Substitutions in an antibody Fv facing an acidic helical surface

A glutamate at the end of a helix, just where the chain turns into an acidic loop, marks the centre of this site. It belongs to the Hth domain-containing protein of Halococcus thailandensis, and the binder is an antibody Fv. All structures and effects on binding described here are predictions, not measurements, and may be mistaken.

Target sequence: MNDERDEQSGRFKQKYDPEQILEAVREEDGGATASEVADRLDAPRRSIHTRLSQLHEHGRLGKRDVGPSVLWTVADTEER

Starting design: VH: EVQLQESGPSLVKPSQTLSLTCSVTGDSNTNNHRSWIRKFPGNKLEYMGYINKYDKPTYHPSLKSRISITRDTSKNQHYLQLSSVTTEDTATYYCANRSQKYWGEGTLVTVSA VL: DIVLTQSPATLSVTPGDSVSLSCRASQSVGVNLHWYQQKSHESPRLLIKYASLLASGIPSRFSGSGSGTDFTLSINSVETEDFGMYFCQQRKKKNPTFGGGTKLEIK

The two are predicted to dock like this:
């Protein structure tokens, strides 16, 4: 139940709106791992990773490799 | 299965420092952003602050001059110190994880002469 | 500080009624708005996160909606265990704030 789609919420096209994912990322100082975002949203890690990758592809997130991990950040459109 | 438990004195005299410990057990991950929240008589909740994974705290603006939040990751504990207390600091104090999904049971601290 | 105003302060209902609780923010919080339930002698329990996401283990009769400044918590067919306090919280800013609460009580 906790890592699968909620049957009762089947009337939504997406279980997690992009803005919800972005807010979860933004709350992690210095960047968020997929596991951290998934834990915060009570969602399967694989599903969250897919959505983080899509947001990155569309320019909403940056990513940075730190050893074996990827850190996601909300994209900075003006500074730095 | 994550469990948080507050501990410390239930009675503190005015002008003293209130010190509380939050102990965390169970299946907590390494994302140890830990926070303190208090509930005043009359059901008013106040977020006091948190300490992040880099040991950098963020505090409620009205408390910055007298609050300290620290942690000891080897003991899986985090701490609240609130100096120069008055009777207006009487409240139930809760610790919580960063997402505030897991809360301690709360501990009532009364500030009284 | 972002002020959250909850209304009504008290809502008296009969089990089986459907209800909506309001939370208004003094400035936009996007979707960074969360709902908690607190029953007598218990710790707060997370119900809804990020405006509309049902927290793990929360019955589907609870739902949340809204974005920006106007938010609603809905309970479809109130059950006896639902009576208690309900608080909204924003975490958009580094100083998270709570609303004043709505008491849901039996009529």
């Amino acid at each position: 139940m906790n890592d699968e789609r909620d049957e009762q919420s089947g009337r939504f096209k997406q279980k997690y709106d992009p803005e919800q994912i972005l807010e979860a990322v933004r709350e992690e100082d210095g960047g968020a791992t997929a596991s951290e975002v998934a834990d915060r949203l009570d969602a399967p890690r694989r599903s969250i990773h897919t959505r983080l990758s899509q947001l990155h592809e569309h320019g909403r997130l940056g990513k940075r490799d730190v050893g074996p991990s990827v850190l996601w950040t909300v994209a900075d459109t003006e500074e730095r | 299965e994550v469990q948080l438990q507050e501990s410390g004195p239930s009675l503190v005299k005015p002008s003293q420092t209130l010190s509380l410990t939050c102990s965390v057990t169970g299946d907590s991950n390494t994302n140890n952003h830990r926070s303190w929240i208090r509930k005043f008589p009359g059901n008013k909740l106040e977020y006091m602050g948190y300490i992040n994974k880099y040991d950098k705290p963020t505090y409620h603006p009205s408390l910055k001059s007298r609050i300290s939040i620290t942690r000891d990751t080897s003991k899986n504990q985090h701490y609240l110190q609130l100096s120069s207390v008055t009777t207006e600091d009487t409240a139930t104090y809760y610790c919580a994880n960063r997402s505030q999904k897991y809360w301690g049971e709360g501990t009532l601290v009364t500030v009284s002469a | 500080d972002i002020v959250l105003t909850q209304s009504p302060a008290t809502l008296s209902v009969t089990p089986g009624d459907s209800v909506s609780l309001s939370c208004r923010a003094s400035q936009s919080v996007g979707v960074n708005l969360h709902w908690y339930q607190q029953k007598s002698h218990e710790s707060p329990r997370l119900l809804i996160k990020y405006a509309s996401l049902l927290a793990s283990g929360i019955p589907s009769r609870f739902s949340g909606s809204g974005s920006g400044t106007d938010f609603t918590l809905s309970i479809n067919s109130v059950e006896t265990e639902d009576f208690g306090m309900y608080f909204c919280q924003q975490r958009k800013k580094k100083n998270p704030t709570f609303g004043g609460g709505t008491k849901l009580e039996i009529k």

Numbering runs sequentially along each chain. Binder residues are marked VH or VL, and unmarked residues belong to the target. The central glutamate, E27, initially meets VH R98, VL N32, VL Y50 and VL R91. Each design is made from, and compared with, the best so far, called the working design.

The first design substitutes K to Y at VH position 101, N to H at VL position 32 and S to N at VL position 52. The lysine forms a salt bridge with D42, the asparagine hydrogen-bonds to E23 and E27, and the serine to Q20. Predicted affinity is much lower, and the complex has no reliable model. Lost charge and poorly fitting polar groups could both contribute.

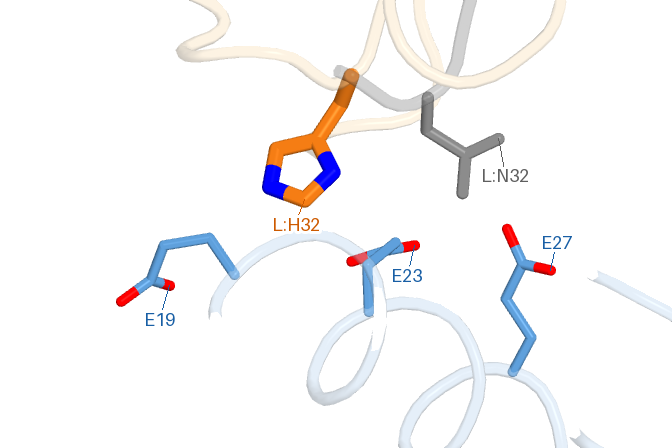
N to H at VL position 32 near E19, E23 and E27, with the old side chain gray, the new one orange and target residues blue. These views use one predicted model apiece and draw its polar contacts as dashes; a bond that most other predictions lack is treated as absent in the text.

The second design changes L to V at VL position 53, which rests on Y16 and Q20, and K to Y at VL position 92, which pairs with E23 near the like-charged R26. This is predicted to be very harmful, leaving the binding orientation uncertain. Tyrosine cannot supply the salt bridge, a plausible cost, though the valine's share is unknown.

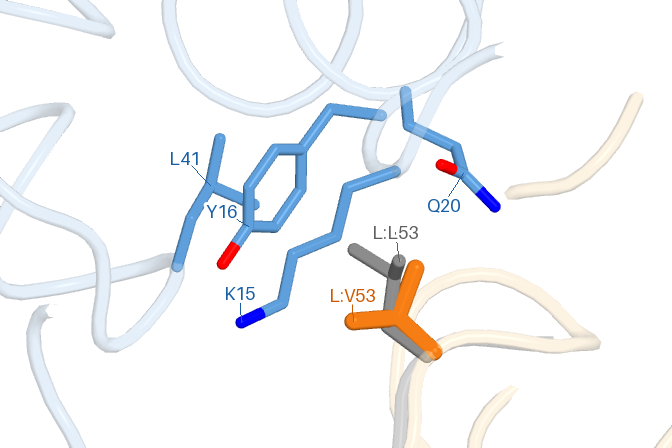
L to V at VL position 53, overlaid on the earlier pose beside Y16, Q20 and L41.

Next come R to Y at VH position 98 and Y to E at VL position 50. The arginine contacts E27 and pairs with E28, while the tyrosine lies across Q20, E23, A24, E27 and L41. By the model, this Fv is far less likely to bind, and no dependable placement emerges. Removing a positive charge and replacing a ring with a carboxylate probably both suit this acidic surface badly.

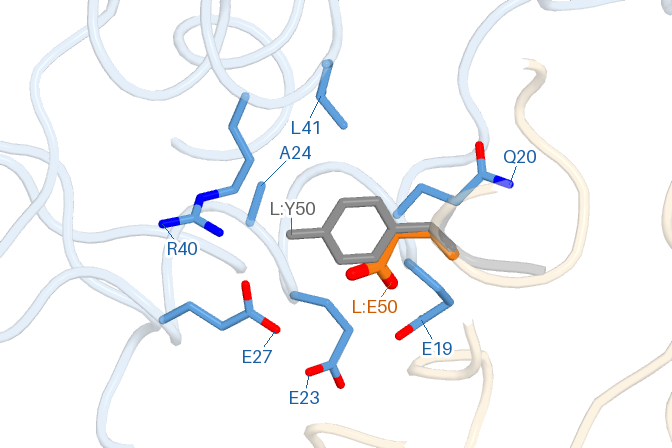
Y to E at VL position 50, overlaid on the earlier pose among Q20, E23, A24, E27 and L41.

The fourth design carries V to T at VL position 31 and S to H at VL position 56. The valine leans on E19 and Q20, and the serine only grazes D42. Predicted affinity falls sharply, with no trustworthy complex. Threonine matches valine in size but is more polar, which may weaken packing, yet the contacts hardly explain so large a loss.

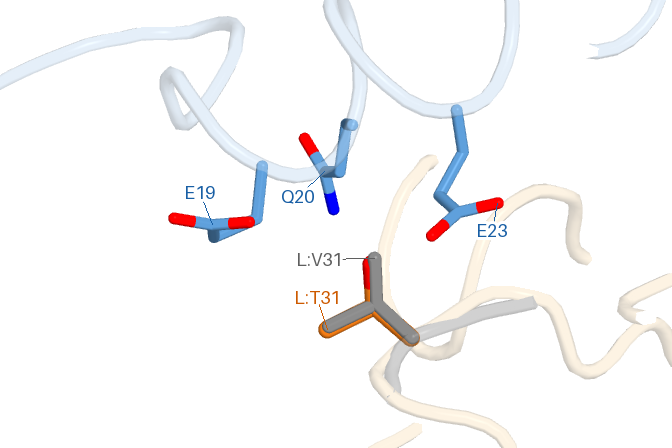
V to T at VL position 31, overlaid on the earlier pose beside E19, Q20 and E23.

Two VH substitutions follow, H to Q at position 33 and N to S at position 52. The histidine brushes E28, and the asparagine hydrogen-bonds to D29. The pair is predicted to be helpful and enters the working design. Glutamine lightly touches E27, E28 and R40, while serine rests against D29 without the hydrogen bond. These contacts offer no clear reason for the gain.

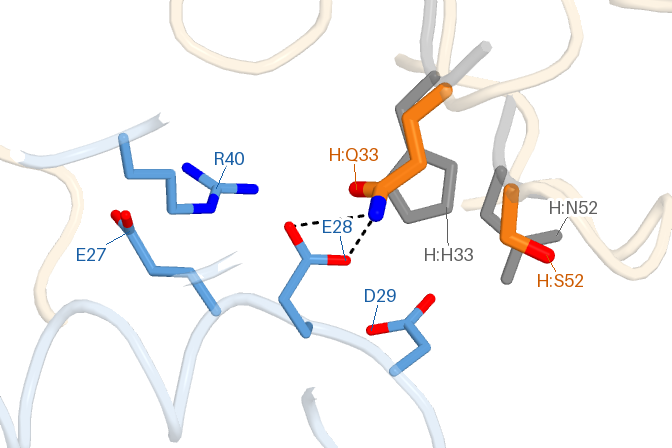
H to Q at VH position 33 and N to S at VH position 52, with E27, E28, D29 and R40.

The sixth design combines K to E at VH position 53, N to Y at VL position 32 and L to I at VL position 53. The lysine bridges E28 and E36, the asparagine bonds to E23 and E27, and the leucine packs against Y16 and Q20. The model makes binding much less likely and cannot place the Fv with confidence. A glutamate facing two others should be repelled, and tyrosine may crowd the helix.

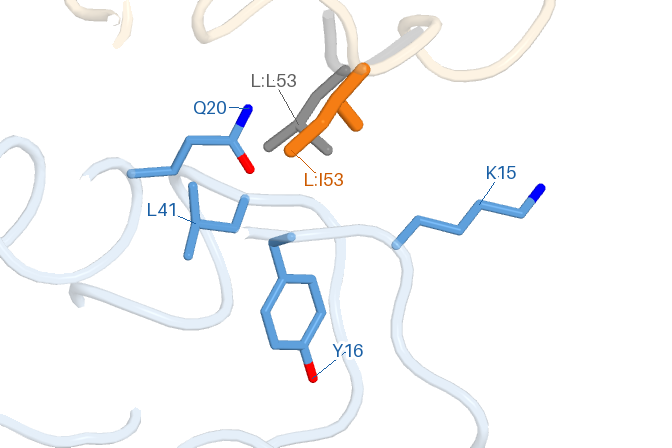
L to I at VL position 53, overlaid on the earlier pose near Y16, Q20 and L41.

The seventh substitutes S to G at VH position 99, which skims R40, and G to S at VL position 30, which has no lasting contact. Predicted affinity is higher, so both are carried forward. The glycine still skims R40, and the new serine just reaches E19 and E23. Extra freedom in CDR-H3 or a small polar group beside the helix might help, but the two cannot be separated.

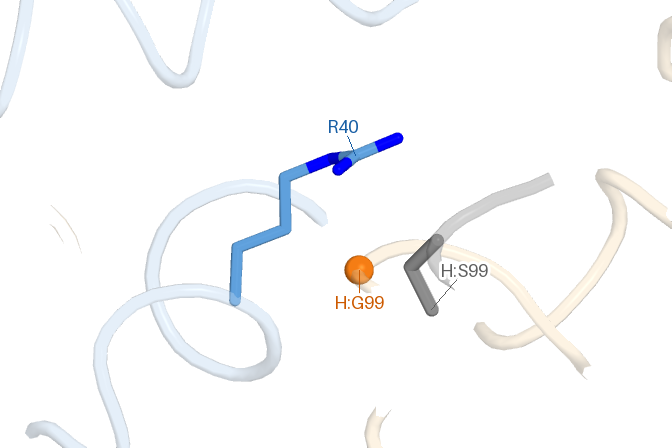
S to G at VH position 99, beside R40.

In the eighth design, T to S at VH position 30 accompanies G to N at VH position 99. The threonine makes no steady contact, and the glycine lies at the fringe of R40. The combination is predicted to be harmful. Both new residues graze D39, but VH R98 stops packing on it, and VL K49 loses its hydrogen bond to the R40 backbone and its packing on D42. A larger residue at VH position 99 may displace these neighbours.

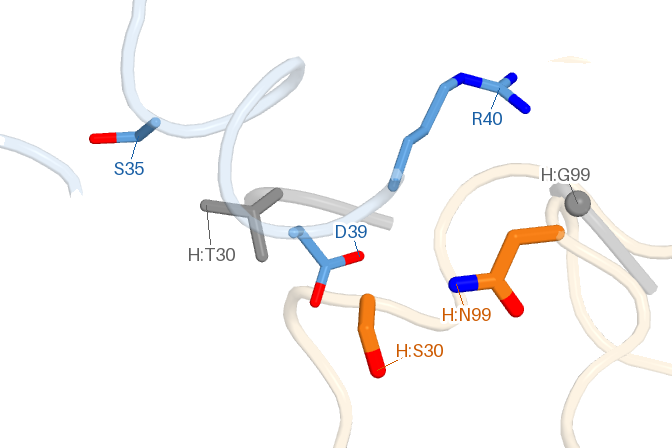
G to N at VH position 99 and T to S at VH position 30, with S35, D39 and R40.

The ninth design makes V to I at VL position 31 and K to R at VL position 49. The valine sits on E19 and Q20, and the framework lysine touches the R40 backbone and L41 and pairs with D42. Predicted affinity is far lower, and the pose becomes unreliable. Both substitutions preserve chemistry while adding bulk, suggesting a tight fit at one or both positions.

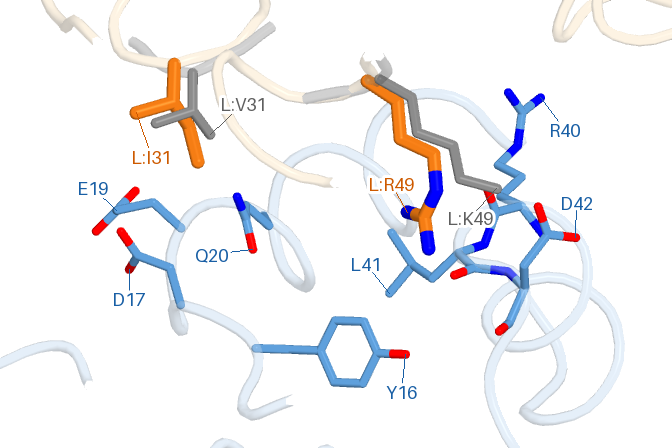
K to R at VL position 49 and V to I at VL position 31, overlaid on the earlier pose with E19, Q20, L41 and D42.

The tenth pairs S to Q at VL position 30, marginally touching E19 and E23, with Y to V at VL position 50, spanning the helix and L41. These are predicted to be severely harmful, and no convincing complex results. Valine can neither cover the ring's footprint nor hydrogen-bond to E27, making it the likelier cause.

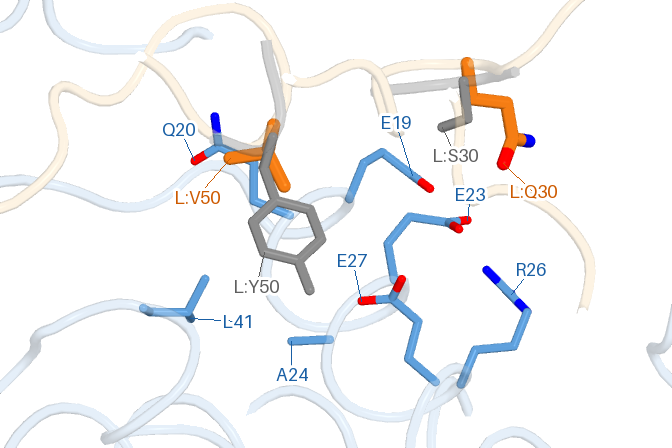
Y to V at VL position 50 and S to Q at VL position 30, overlaid on the earlier pose with E19, Q20, E23, E27 and L41.

The eleventh design brings K to R at VH position 53, Y to F at VL position 50 and S to H at VL position 56. The lysine engages E28, E36 and the G31 backbone, the tyrosine packs along the helix and bonds to E27, and the serine grazes D42. By the model, it is less likely to bind. Arginine keeps the lysine's contacts, and histidine adds a backbone hydrogen bond with D42. Phenylalanine preserves the packing but loses the bond to E27, which suggests that the hydroxyl matters.

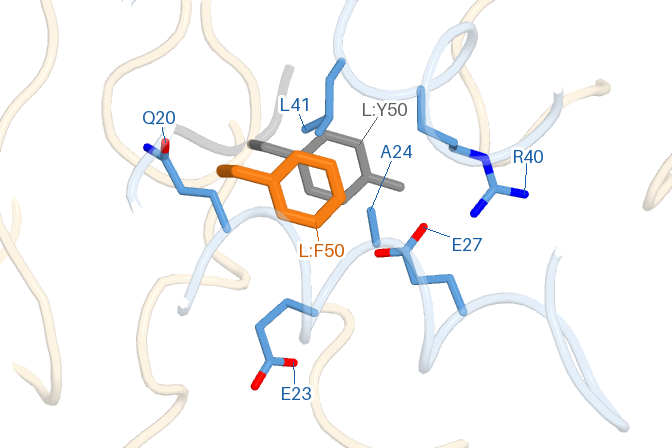
Y to F at VL position 50, surrounded by Q20, E23, A24, E27 and L41.

The twelfth tests T to Q at VH position 30, which lacks a steady partner, and L to I at VL position 53, which meets Y16 and Q20. Predicted affinity is lower. The glutamine finds no partner either, and isoleucine trades Y16 for L41. Elsewhere, VH S52 and VH R98 lose their packing on D29 and D39, perhaps because the Fv shifts.

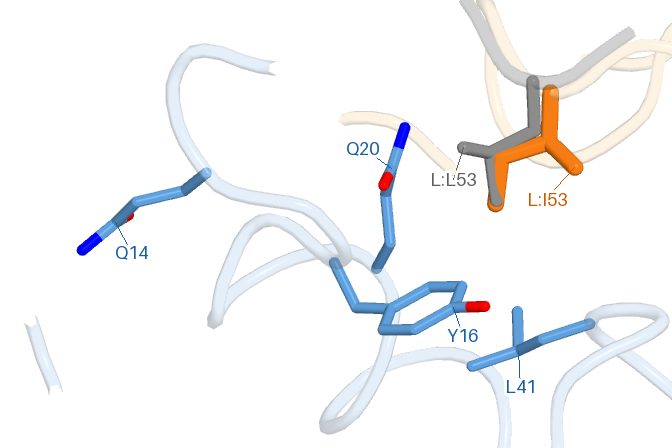
L to I at VL position 53, with Y16, Q20 and L41.

The thirteenth substitutes R to Q at VH position 98 and R to Y at VL position 91. These arginines now form salt bridges with D39 and E27, respectively. Binding becomes far less likely in the model, which yields no credible arrangement. Neutral replacements would ease any repulsion from nearby R40, but the lost salt bridges probably matter more.

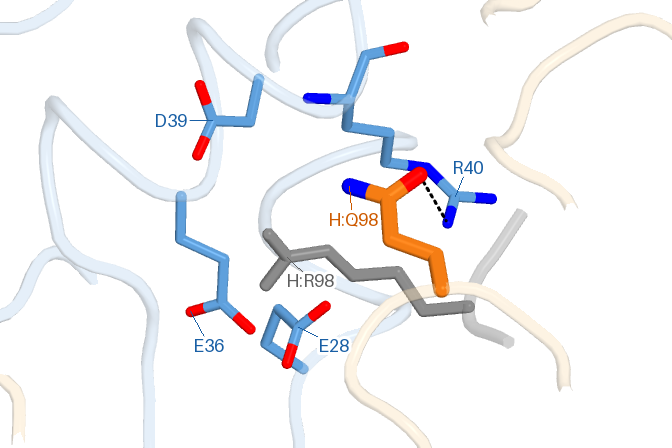
R to Q at VH position 98, near E28, E36, D39 and R40.

The fourteenth design alters VL with S to R at position 52, R to A at position 91 and K to L at position 92. The original residues bond to Q20, E27 and E23, in that order. The set is predicted to be strongly harmful. The new arginine reaches D17, but alanine and leucine only brush the glutamates, and VH K53 loses its salt bridge with E28. A peripheral ion pair apparently cannot replace the central ones.

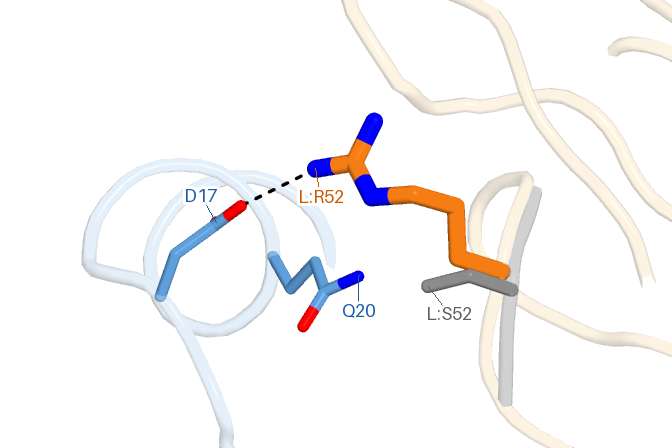
S to R at VL position 52, with D17 and Q20.

The fifteenth joins S to G at VH position 52, which rests on D29, to N to Y at VL position 32, which packs on E23 and hydrogen-bonds to it. Predicted affinity is much lower, with no well-defined pose. Every design with a ring at VL position 32 fares similarly, hinting at limited room, although other substitutions always accompany it.

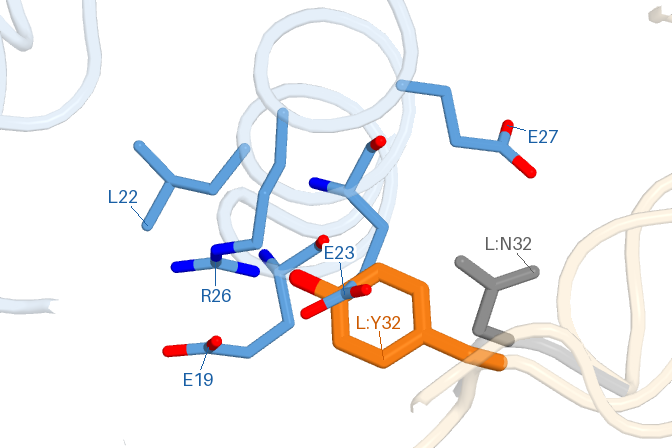
N to Y at VL position 32, overlaid on the earlier pose near E23, R26 and E27.

The sixteenth makes T to P at VH position 30, S to N at VH position 52 and L to S at VL position 53. The threonine has no steady contact, the serine packs on D29, and the leucine on Y16 and Q20. This Fv is more likely to bind, by the model, and becomes the working design. Proline makes no stable contact, the restored asparagine hydrogen-bonds to D29, and the new serine to Q20. VL S30 now packs on E23, while VL K49 releases the R40 backbone. The added hydrogen bonds plausibly help, though no substitution is isolated.

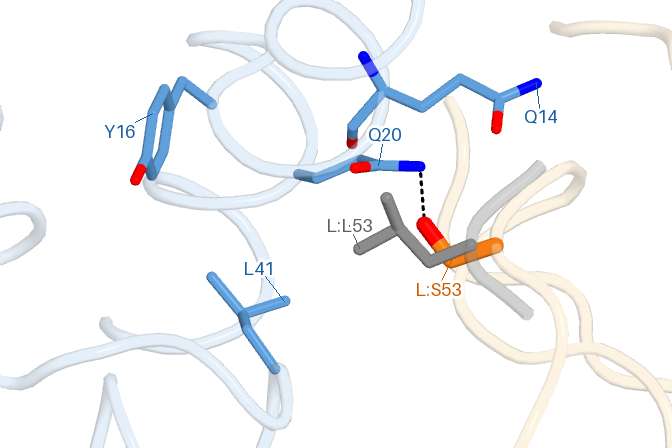
L to S at VL position 53, with Q14, Y16, Q20 and L41.

This design is the best overall, with a confidently modelled interface and predicted affinity far above that of the start. It retains P30, Q33 and G99 in VH, and S30 and S53 in VL.

Final design: VH: EVQLQESGPSLVKPSQTLSLTCSVTGDSNPNNQRSWIRKFPGNKLEYMGYINKYDKPTYHPSLKSRISITRDTSKNQHYLQLSSVTTEDTATYYCANRGQKYWGEGTLVTVSA VL: DIVLTQSPATLSVTPGDSVSLSCRASQSVSVNLHWYQQKSHESPRLLIKYASSLASGIPSRFSGSGSGTDFTLSINSVETEDFGMYFCQQRKKKNPTFGGGTKLEIK

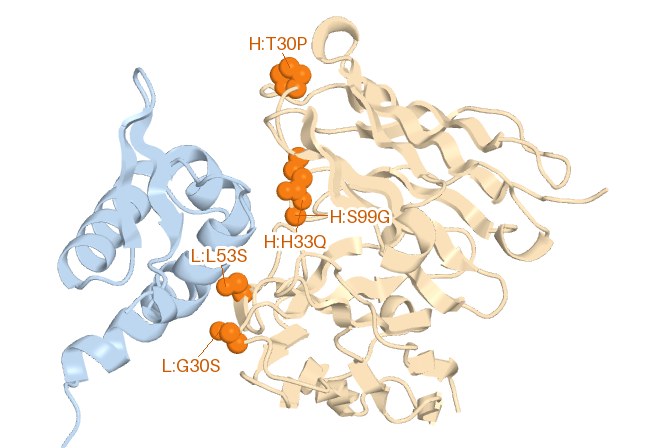
The whole final complex, with the target pale blue, the binder pale orange and side chains differing from the start as orange spheres.

The predictions favor positive side chains facing the target's carboxylates: VH K53 at E28 and E36, VH R98 at E28 and D39, VH K101 at D39 and D42, VL K49 at D42, VL R91 at E27 and VL K92 at E23. They favor tyrosine at VL position 50, with its ring across the helix and its hydroxyl on E27, and valine at VL position 31 against E19 and Q20. Small polar residues suit the remaining contacts, with VL N32 at E23, VL S52 and VL S53 at Q20, and VH N52 at D29.

The predictions disfavor neutralizing or reversing those charges, removing the tyrosine ring, and adding bulk at VL positions 31, 32 and 49 or VH position 99. Because substitutions always come in groups, each preference remains an inference.